# Side-chain changes in a minibinder against the ribonuclease P protein

A surface that mixes arginine and lysine with exposed hydrophobic side chains poses a double problem: a binder has to fit the nonpolar parts while accommodating charged groups that are costly to strip of water. The target here, the protein component of ribonuclease P from Alphaproteobacteria, presented such a site across helices, strands and loops.

Target sequence: MDTLKKRSEFLAVAKGGRLGRRAFVVQGLNRDSDDASRVGYTVTKKTGNSVMRSRIKRRLRAAVAELAPEDIPQKADFVLVARDSALTLPFEKIVADLKSGLSQVLDPQTPRGRGKPRRQGSQPNRNSAGNRGKSS

The starting design was a helical minibinder of 79 residues: DPDISDEEIRALAEKNIAATREALDNDDPERAAMNRLTYIALLEILVEDGELDDRFLDEFERRYDELKAEYEARKAAAQ

The two are predicted to dock like this:
């Protein structure tokens, strides 16, 4: 499975679906392409030192490699962002979370990680005064 | 230019900061934390590839910390 390389590819996936799992956050975006799906793996510097980050990336790559072809949605780009538990969560749970997460993140009904609709400008007959500017 | 510019990266950071403020205004700090994690991860990829200066990470972290501190102060006052 290929890896994302360009700024525009990472940014495009960041605008797609996003959902949390115990050991990672998955981001996903359908592509209009006949090429195989791609997965990027990221571990932020605050998660651990370089040895731990490399081990986490290897665990996530191995978990993706455990997936059957039918568990991996086609024509899609994904990014896995490791969370603190990625080093310690049992491997089989990482695999299970990937199986459900990769397809669910592409579901149009999954909340996206960007742009939200304004409260539909409907008139709020509700009241509760929006509390802005409260303590400085 | 077929790739994204530094200007567009900065615009996405501003959108993330705005989304983070809104998550905190709606008392959803988990969503705010996820916003931070995913944008820091994106920026770190770009710094590692040599396409982005490390100072973008520092600036975003500072702004996030300010929003989080403001939120925590507001929660403490509302008790």

All structures and outcomes were computed, and none was measured by experiment. Each variant was built on the best design so far, called the parent, and compared with it.

## I9F and R36W

Binder I9, in helix 1, grazed target R7, while binder R36, in helix 2, sat near the like charge of target K46. After I9F and R36W, the predicted affinity for the target was lower, and the parent was kept. The variant could not be placed reliably on the target, so no contacts showed which aromatic side chain was responsible.

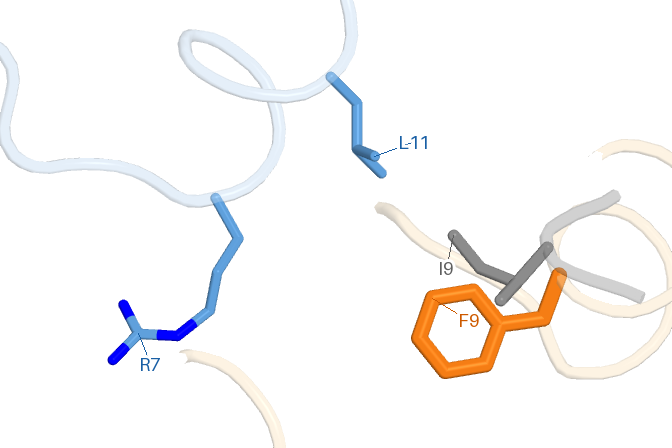
I9F beside target R7 and L11, with the old side chain in gray, the new one in orange and target residues in blue. In every panel, a dashed line is a polar contact in that particular model; some don't hold up in repeat predictions, and the text doesn't count them.

## R36Q

This change alone removed the binder's positive charge near target K46. The predicted affinity class for R36Q was essentially unaltered, and the change was not kept. Q36 made no lasting contact, and binder T38 lost its packing against target R18. The nearby like charge was probably a small burden at most.

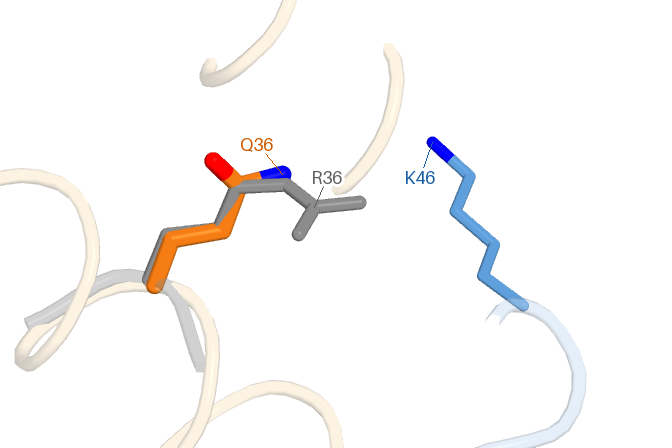
R36Q near target K46.

## E44Y and I45S

In binder helix 2, E44 lay against target T44 and K45 and hydrogen-bonded to the K45 backbone, while binder I45 covered target F10 and T42. Predicted affinity for the E44Y and I45S variant went down sharply, and the parent stayed. No dependable binding mode emerged. Losing a hydrogen bond and hydrophobic cover together could explain this, though their shares were not separated.

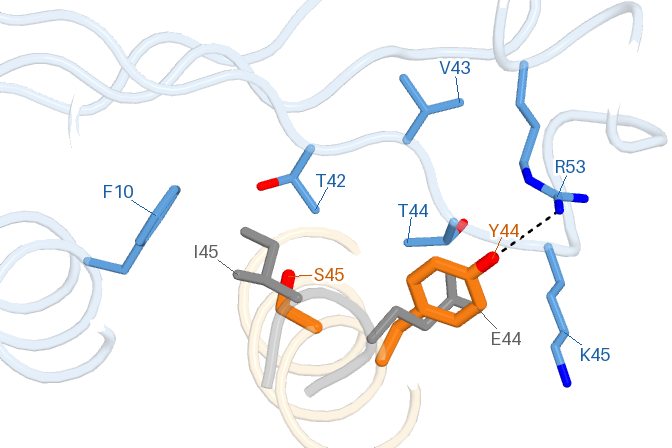
E44Y and I45S with target F10, T42, V43, T44, K45 and R53.

## I9V and L42N

Binder I9 only brushed target R7, whereas L42 in helix 2 rested on target F10 and L11. After I9V and L42N, the modelled affinity was lower, and neither change was kept. The complex was too uncertain to read. A polar amide facing nonpolar side chains seemed a likelier cause than trimming position 9.

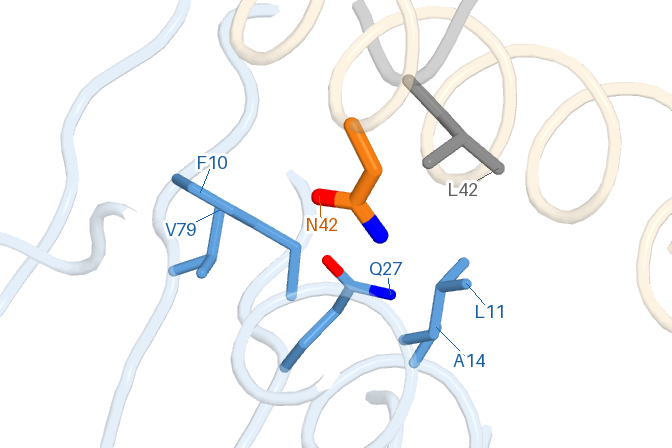
L42N with target F10, L11, A14, Q27 and V79.

## D6Y

D6, early in binder helix 1, formed a salt bridge with target R7. The predicted affinity class for D6Y was greatly improved, and this variant became the parent. Y6 had no persistent partner on the target, and binder T38 lost its packing against target Q27. The contacts did not explain the gain, although the salt bridge was evidently dispensable.

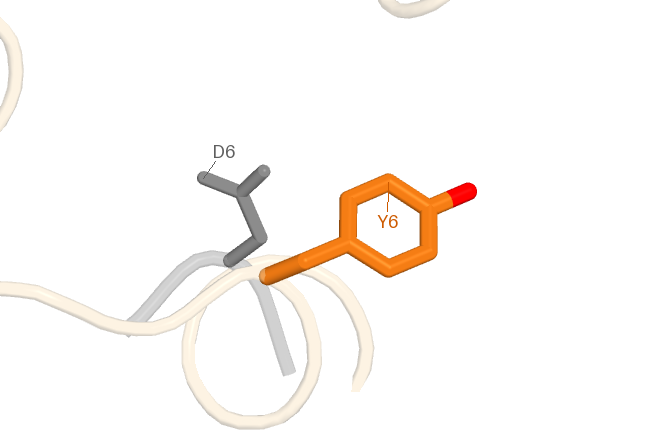
D6Y, with the old binder laid onto the new pose and no target residue close enough to draw.

## A41Y and L46E

In binder helix 2, A41 sat against target V81, a strand residue, and L46 lay along target R7. Predicted affinity for the A41Y and L46E variant fell steeply, so the D6Y parent remained. The binder found no trustworthy position. Tyrosine may have been too large for alanine's space, or glutamate may have replaced leucine's packing poorly despite its complementary charge.

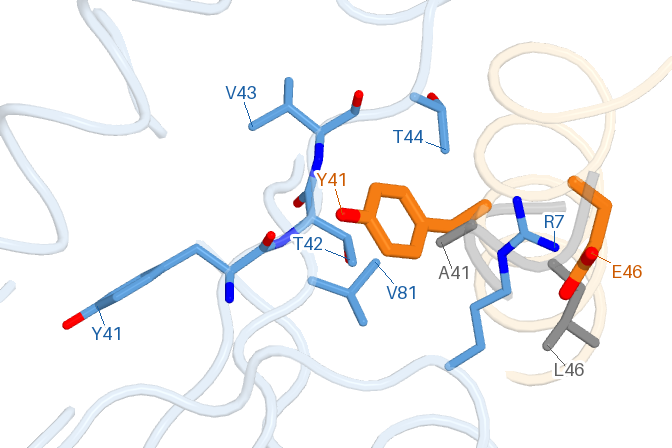
A41Y and L46E laid onto the earlier design's pose, with target R7, Y41, T42, V43, T44 and V81.

## N26D and A41S

Binder N26, in helix 1, touched target R118, and binder A41 met target V81. After N26D and A41S, the expected affinity was about the same, and neither was carried forward. D26 held no regular contact, S41 lightly touched target T42, T44 and V81, and binder P2 gained packing against target S8. Position 41 apparently tolerated a hydroxyl on a side chain that stayed small.

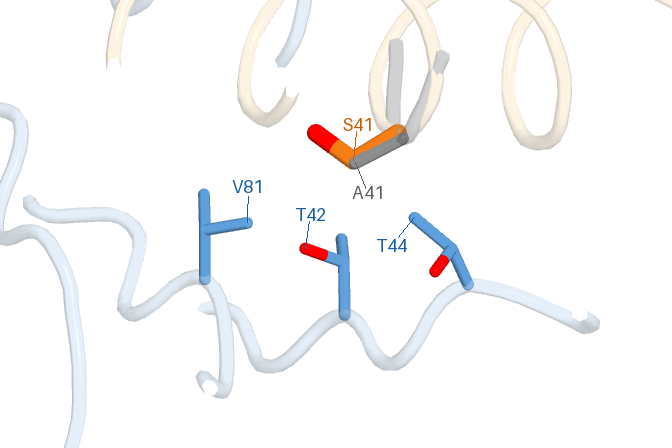
A41S with target T42, T44 and V81.

## E44V

Binder E44, which lay against target T44 and K45 and bonded to the K45 backbone, was now changed alone. The predicted affinity class for E44V was severely compromised, and the parent stood. No reliable complex was obtained. Valine is short and its side chain cannot accept a hydrogen bond, so glutamate's reach and carboxylate probably mattered here.

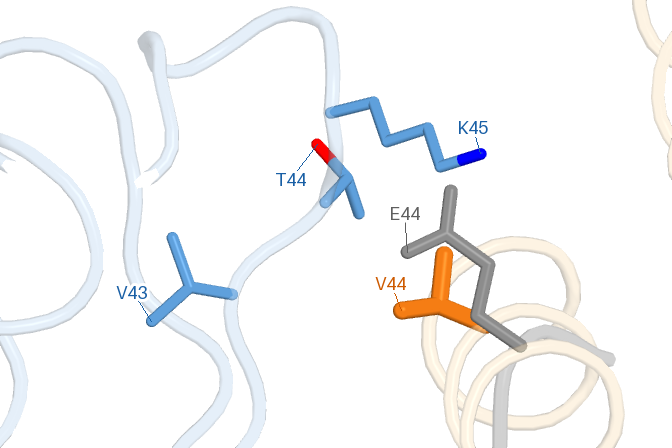
E44V with target V43, T44 and K45.

## N26E and M34D

Binder N26 touched target R118, and M34 in helix 2 rested on the target's strand residue V25. Predicted affinity for the N26E and M34D variant went up, and both changes joined the parent.

D34 kept the V25 contact and formed a salt bridge with target R83, which binder E30 no longer bridged. E26 only skimmed target G113 and G115, and binder T38 regained its packing against target Q27. A better-placed partner for R83 was a plausible reason, although M34D was not tested alone.

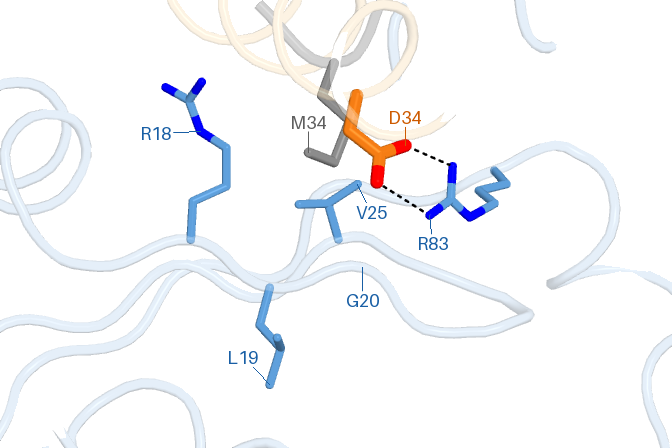
M34D with target R18, L19, G20, V25 and R83.

## A19E and Y39M

Neither A19 in binder helix 1 nor Y39 in helix 2 consistently touched the target. After A19E and Y39M, the computed affinity was higher, and this variant became the parent.

E19 formed a salt bridge with target R18, while M39 found no partner. Binder D1 gained a hydrogen bond to target S8, and binder I4 settled against target R7 and S8. Binder L12 lost its packing with target L11, and binder T38 its hydrogen bond to target R18. The new charge pair may have driven the gain, but an indirect effect of M39 remained possible.

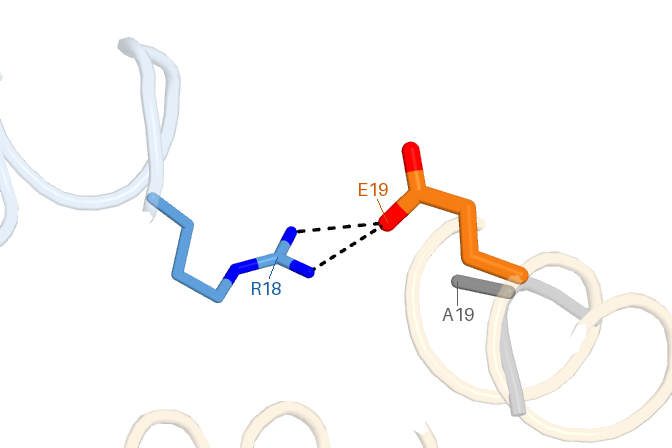
A19E with target R18.

## D3S and I45V

D3, in the binder's opening loop, had no stable contact in this parent, and binder I45 leaned on target F10. The predicted affinity class for D3S and I45V was about unaltered, and the parent was retained. S3 stayed free, V45 met target R7 instead of F10, and binder D1 lost its hydrogen bonds to target S8. A smaller side chain seemed acceptable at position 45 when it remained hydrophobic.

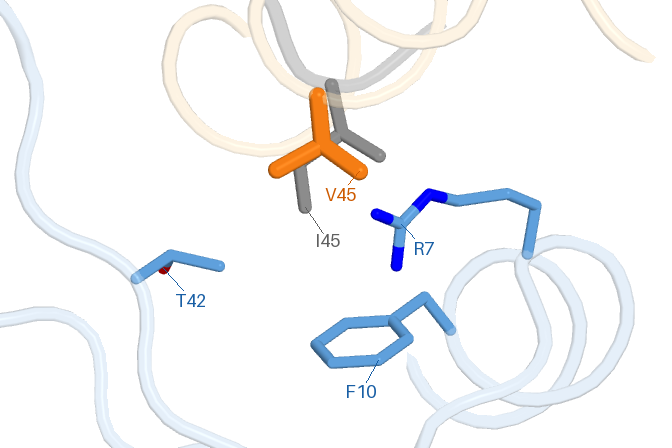
I45V with target R7, F10 and T42.

## A13L and L42K

Binder A13, in helix 1, had no regular target partner, while binder L42 covered target F10 and L11. Predicted affinity for the A13L and L42K variant dropped far below the parent's, and both changes were discarded.

The binder shifted, leaving K42 just grazing target L11 and A14, and L13 unengaged. Binder D1 lost its contacts with target R7 and S8, though binder T38 regained its hydrogen bond to target R18. Together with L42N, this suggested that position 42 needed a nonpolar side chain, although neither change was made alone.

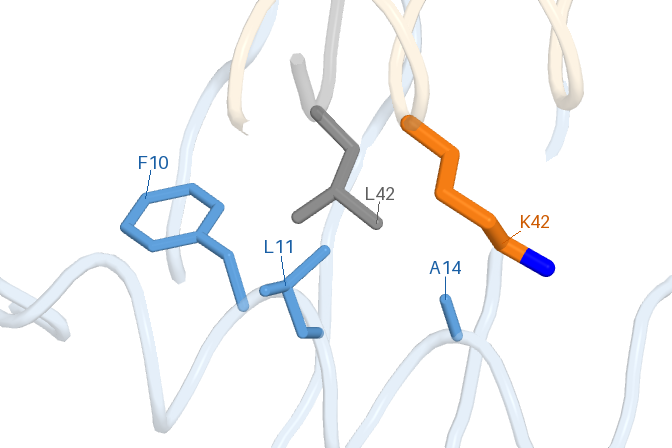
L42K with target F10, L11 and A14.

## N35E and L37W

In binder helix 2, N35 hydrogen-bonded to target R18 and L37 rested on target V81. After N35E and L37W, the predicted affinity was much lower, and the parent was kept.

E35 lay against target R18 in a salt bridge. W37 touched target T44, K46 and V81 and hydrogen-bonded to the backbone of target A82. Packing was lost between binder D1 and target R7, and between binder T38 and target R18. The new contacts looked favorable and did not explain the drop; accommodating the bulky indole may have carried a cost.

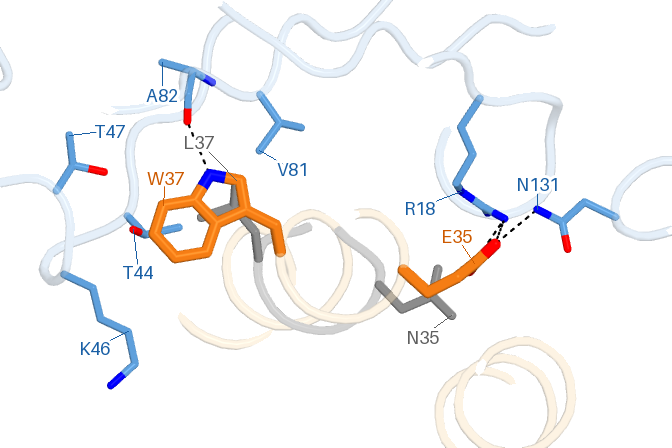
L37W and N35E with target R18, T44, K46, T47, V81, A82 and N131.

## I9L

Binder I9 had no sustained target contact in this parent. The predicted affinity class for I9L was effectively unaltered, so isoleucine stayed. L9 brushed target L11, while binder E8 lost its packing against that residue. Exchanging similar hydrophobic side chains at the edge of the interface probably mattered little.

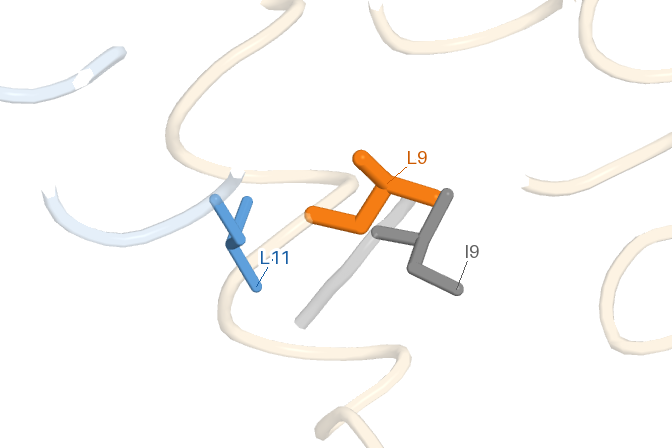
I9L with target L11.

## I40F and A41L

In binder helix 2, I40 touched target T44 and A41 faced target V81. Predicted affinity for the I40F and A41L variant went down a long way, and neither change was kept.

F40 reached target T44 and K46, L41 contacted target T42, T44 and V81, and binder R31 gained contact with target G113. The extra bulk may have kept the helix from seating well. That reading fitted the tolerated A41S variant and the disfavored A41Y variant, though each included a second change.

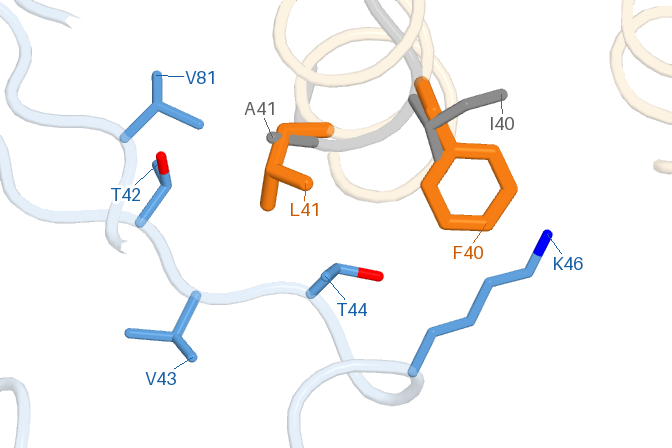
A41L and I40F with target T42, V43, T44, K46 and V81.

## D1M and E51N

Binder D1 touched target K6 and R7 and hydrogen-bonded to target S8, while the binder's loop residue E51 lay against target R7 in a salt bridge. After D1M and E51N, the modelled affinity was about the same, and the parent stayed. M1 disengaged, N51 scarcely reached R7, and binder E30 gained a salt bridge with target R114. The lost contacts were perhaps too exposed to contribute much, or were offset by the new one.

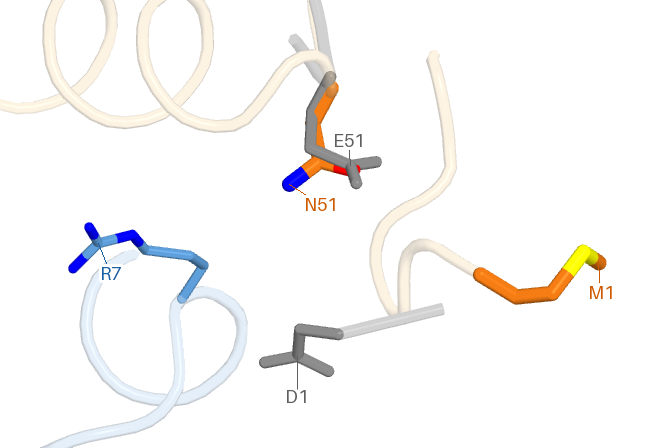
D1M and E51N with target R7, the old binder laid onto the new pose.

## D1G and N35D

Binder D1 contacted target K6, R7 and S8, and binder N35 hydrogen-bonded to target R18. The predicted affinity class for D1G and N35D was largely unaltered, and neither was adopted. G1 made no lasting contact, D35 formed salt bridges with target R18 and R112, and binder E19 also paired with R112. These added bridges may have only repaid their desolvation cost. Tolerance of an acid at position 35 also hinted that L37W, or glutamate's extra length, lay behind the drop with N35E and L37W.

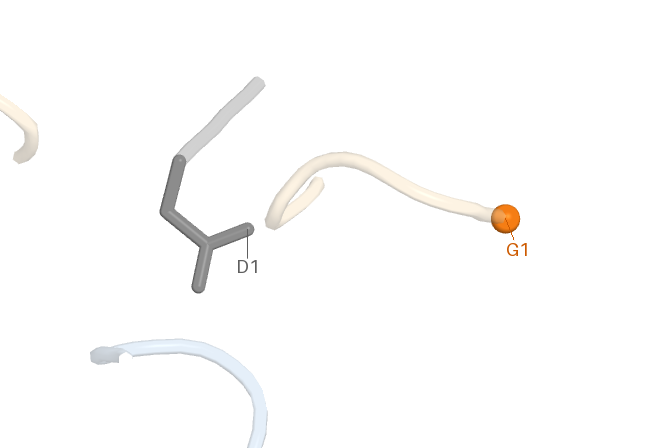
D1G, with the old binder laid onto the new pose and no target residue near enough to show.

## The design carrying D6Y, A19E, N26E, M34D and Y39M

The best design overall carried these five changes. Its predicted binding ranked far above that of the start, and its interface was modelled with confidence.

Final sequence: DPDISYEEIRALAEKNIAETREALDEDDPERAADNRLTMIALLEILVEDGELDDRFLDEFERRYDELKAEYEARKAAAQ

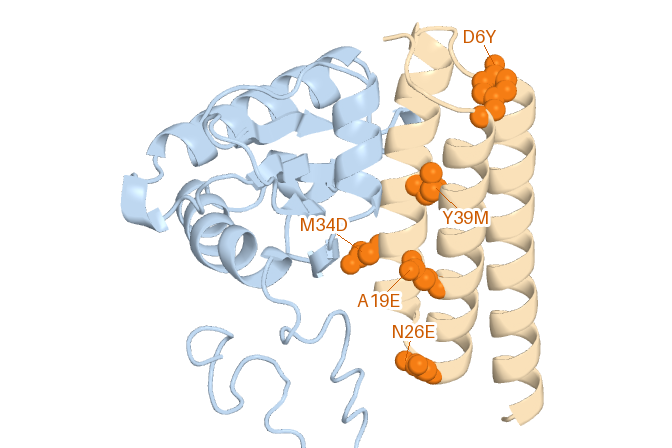
The whole final complex, with the target in pale blue, the binder in pale orange and side chains that differ from the start as orange spheres.

## What the predictions favored

Binder helix 2 carried the core of the interface. The predictions favored leucine at position 42 over target F10 and L11, a hydrophobic isoleucine or valine at 45, and glutamate at 44 reaching the backbone of target K45. Of these, only E44 was supported by a single change. Facing target V81, they favored a small alanine or serine at binder position 41, flanked by the moderately sized L37 and I40. Binder T38 lay across the target's strands but was never varied.

Around this core, the better variants placed acids at binder positions 34 and 19, opposite target R83 and R18. More charge pairing was not always better: the D35 variant brought no predicted gain, and tyrosine was strongly preferred to a salt-bridging aspartate at position 6, for reasons the contacts did not reveal. Binder positions 1, 3 and 51 appeared permissive.

The predictions argued against polar or charged side chains at binder position 42, replacing E44, and added bulk at 37, 40 or 41, where variants with larger residues ranked far lower even when they touched more of the target.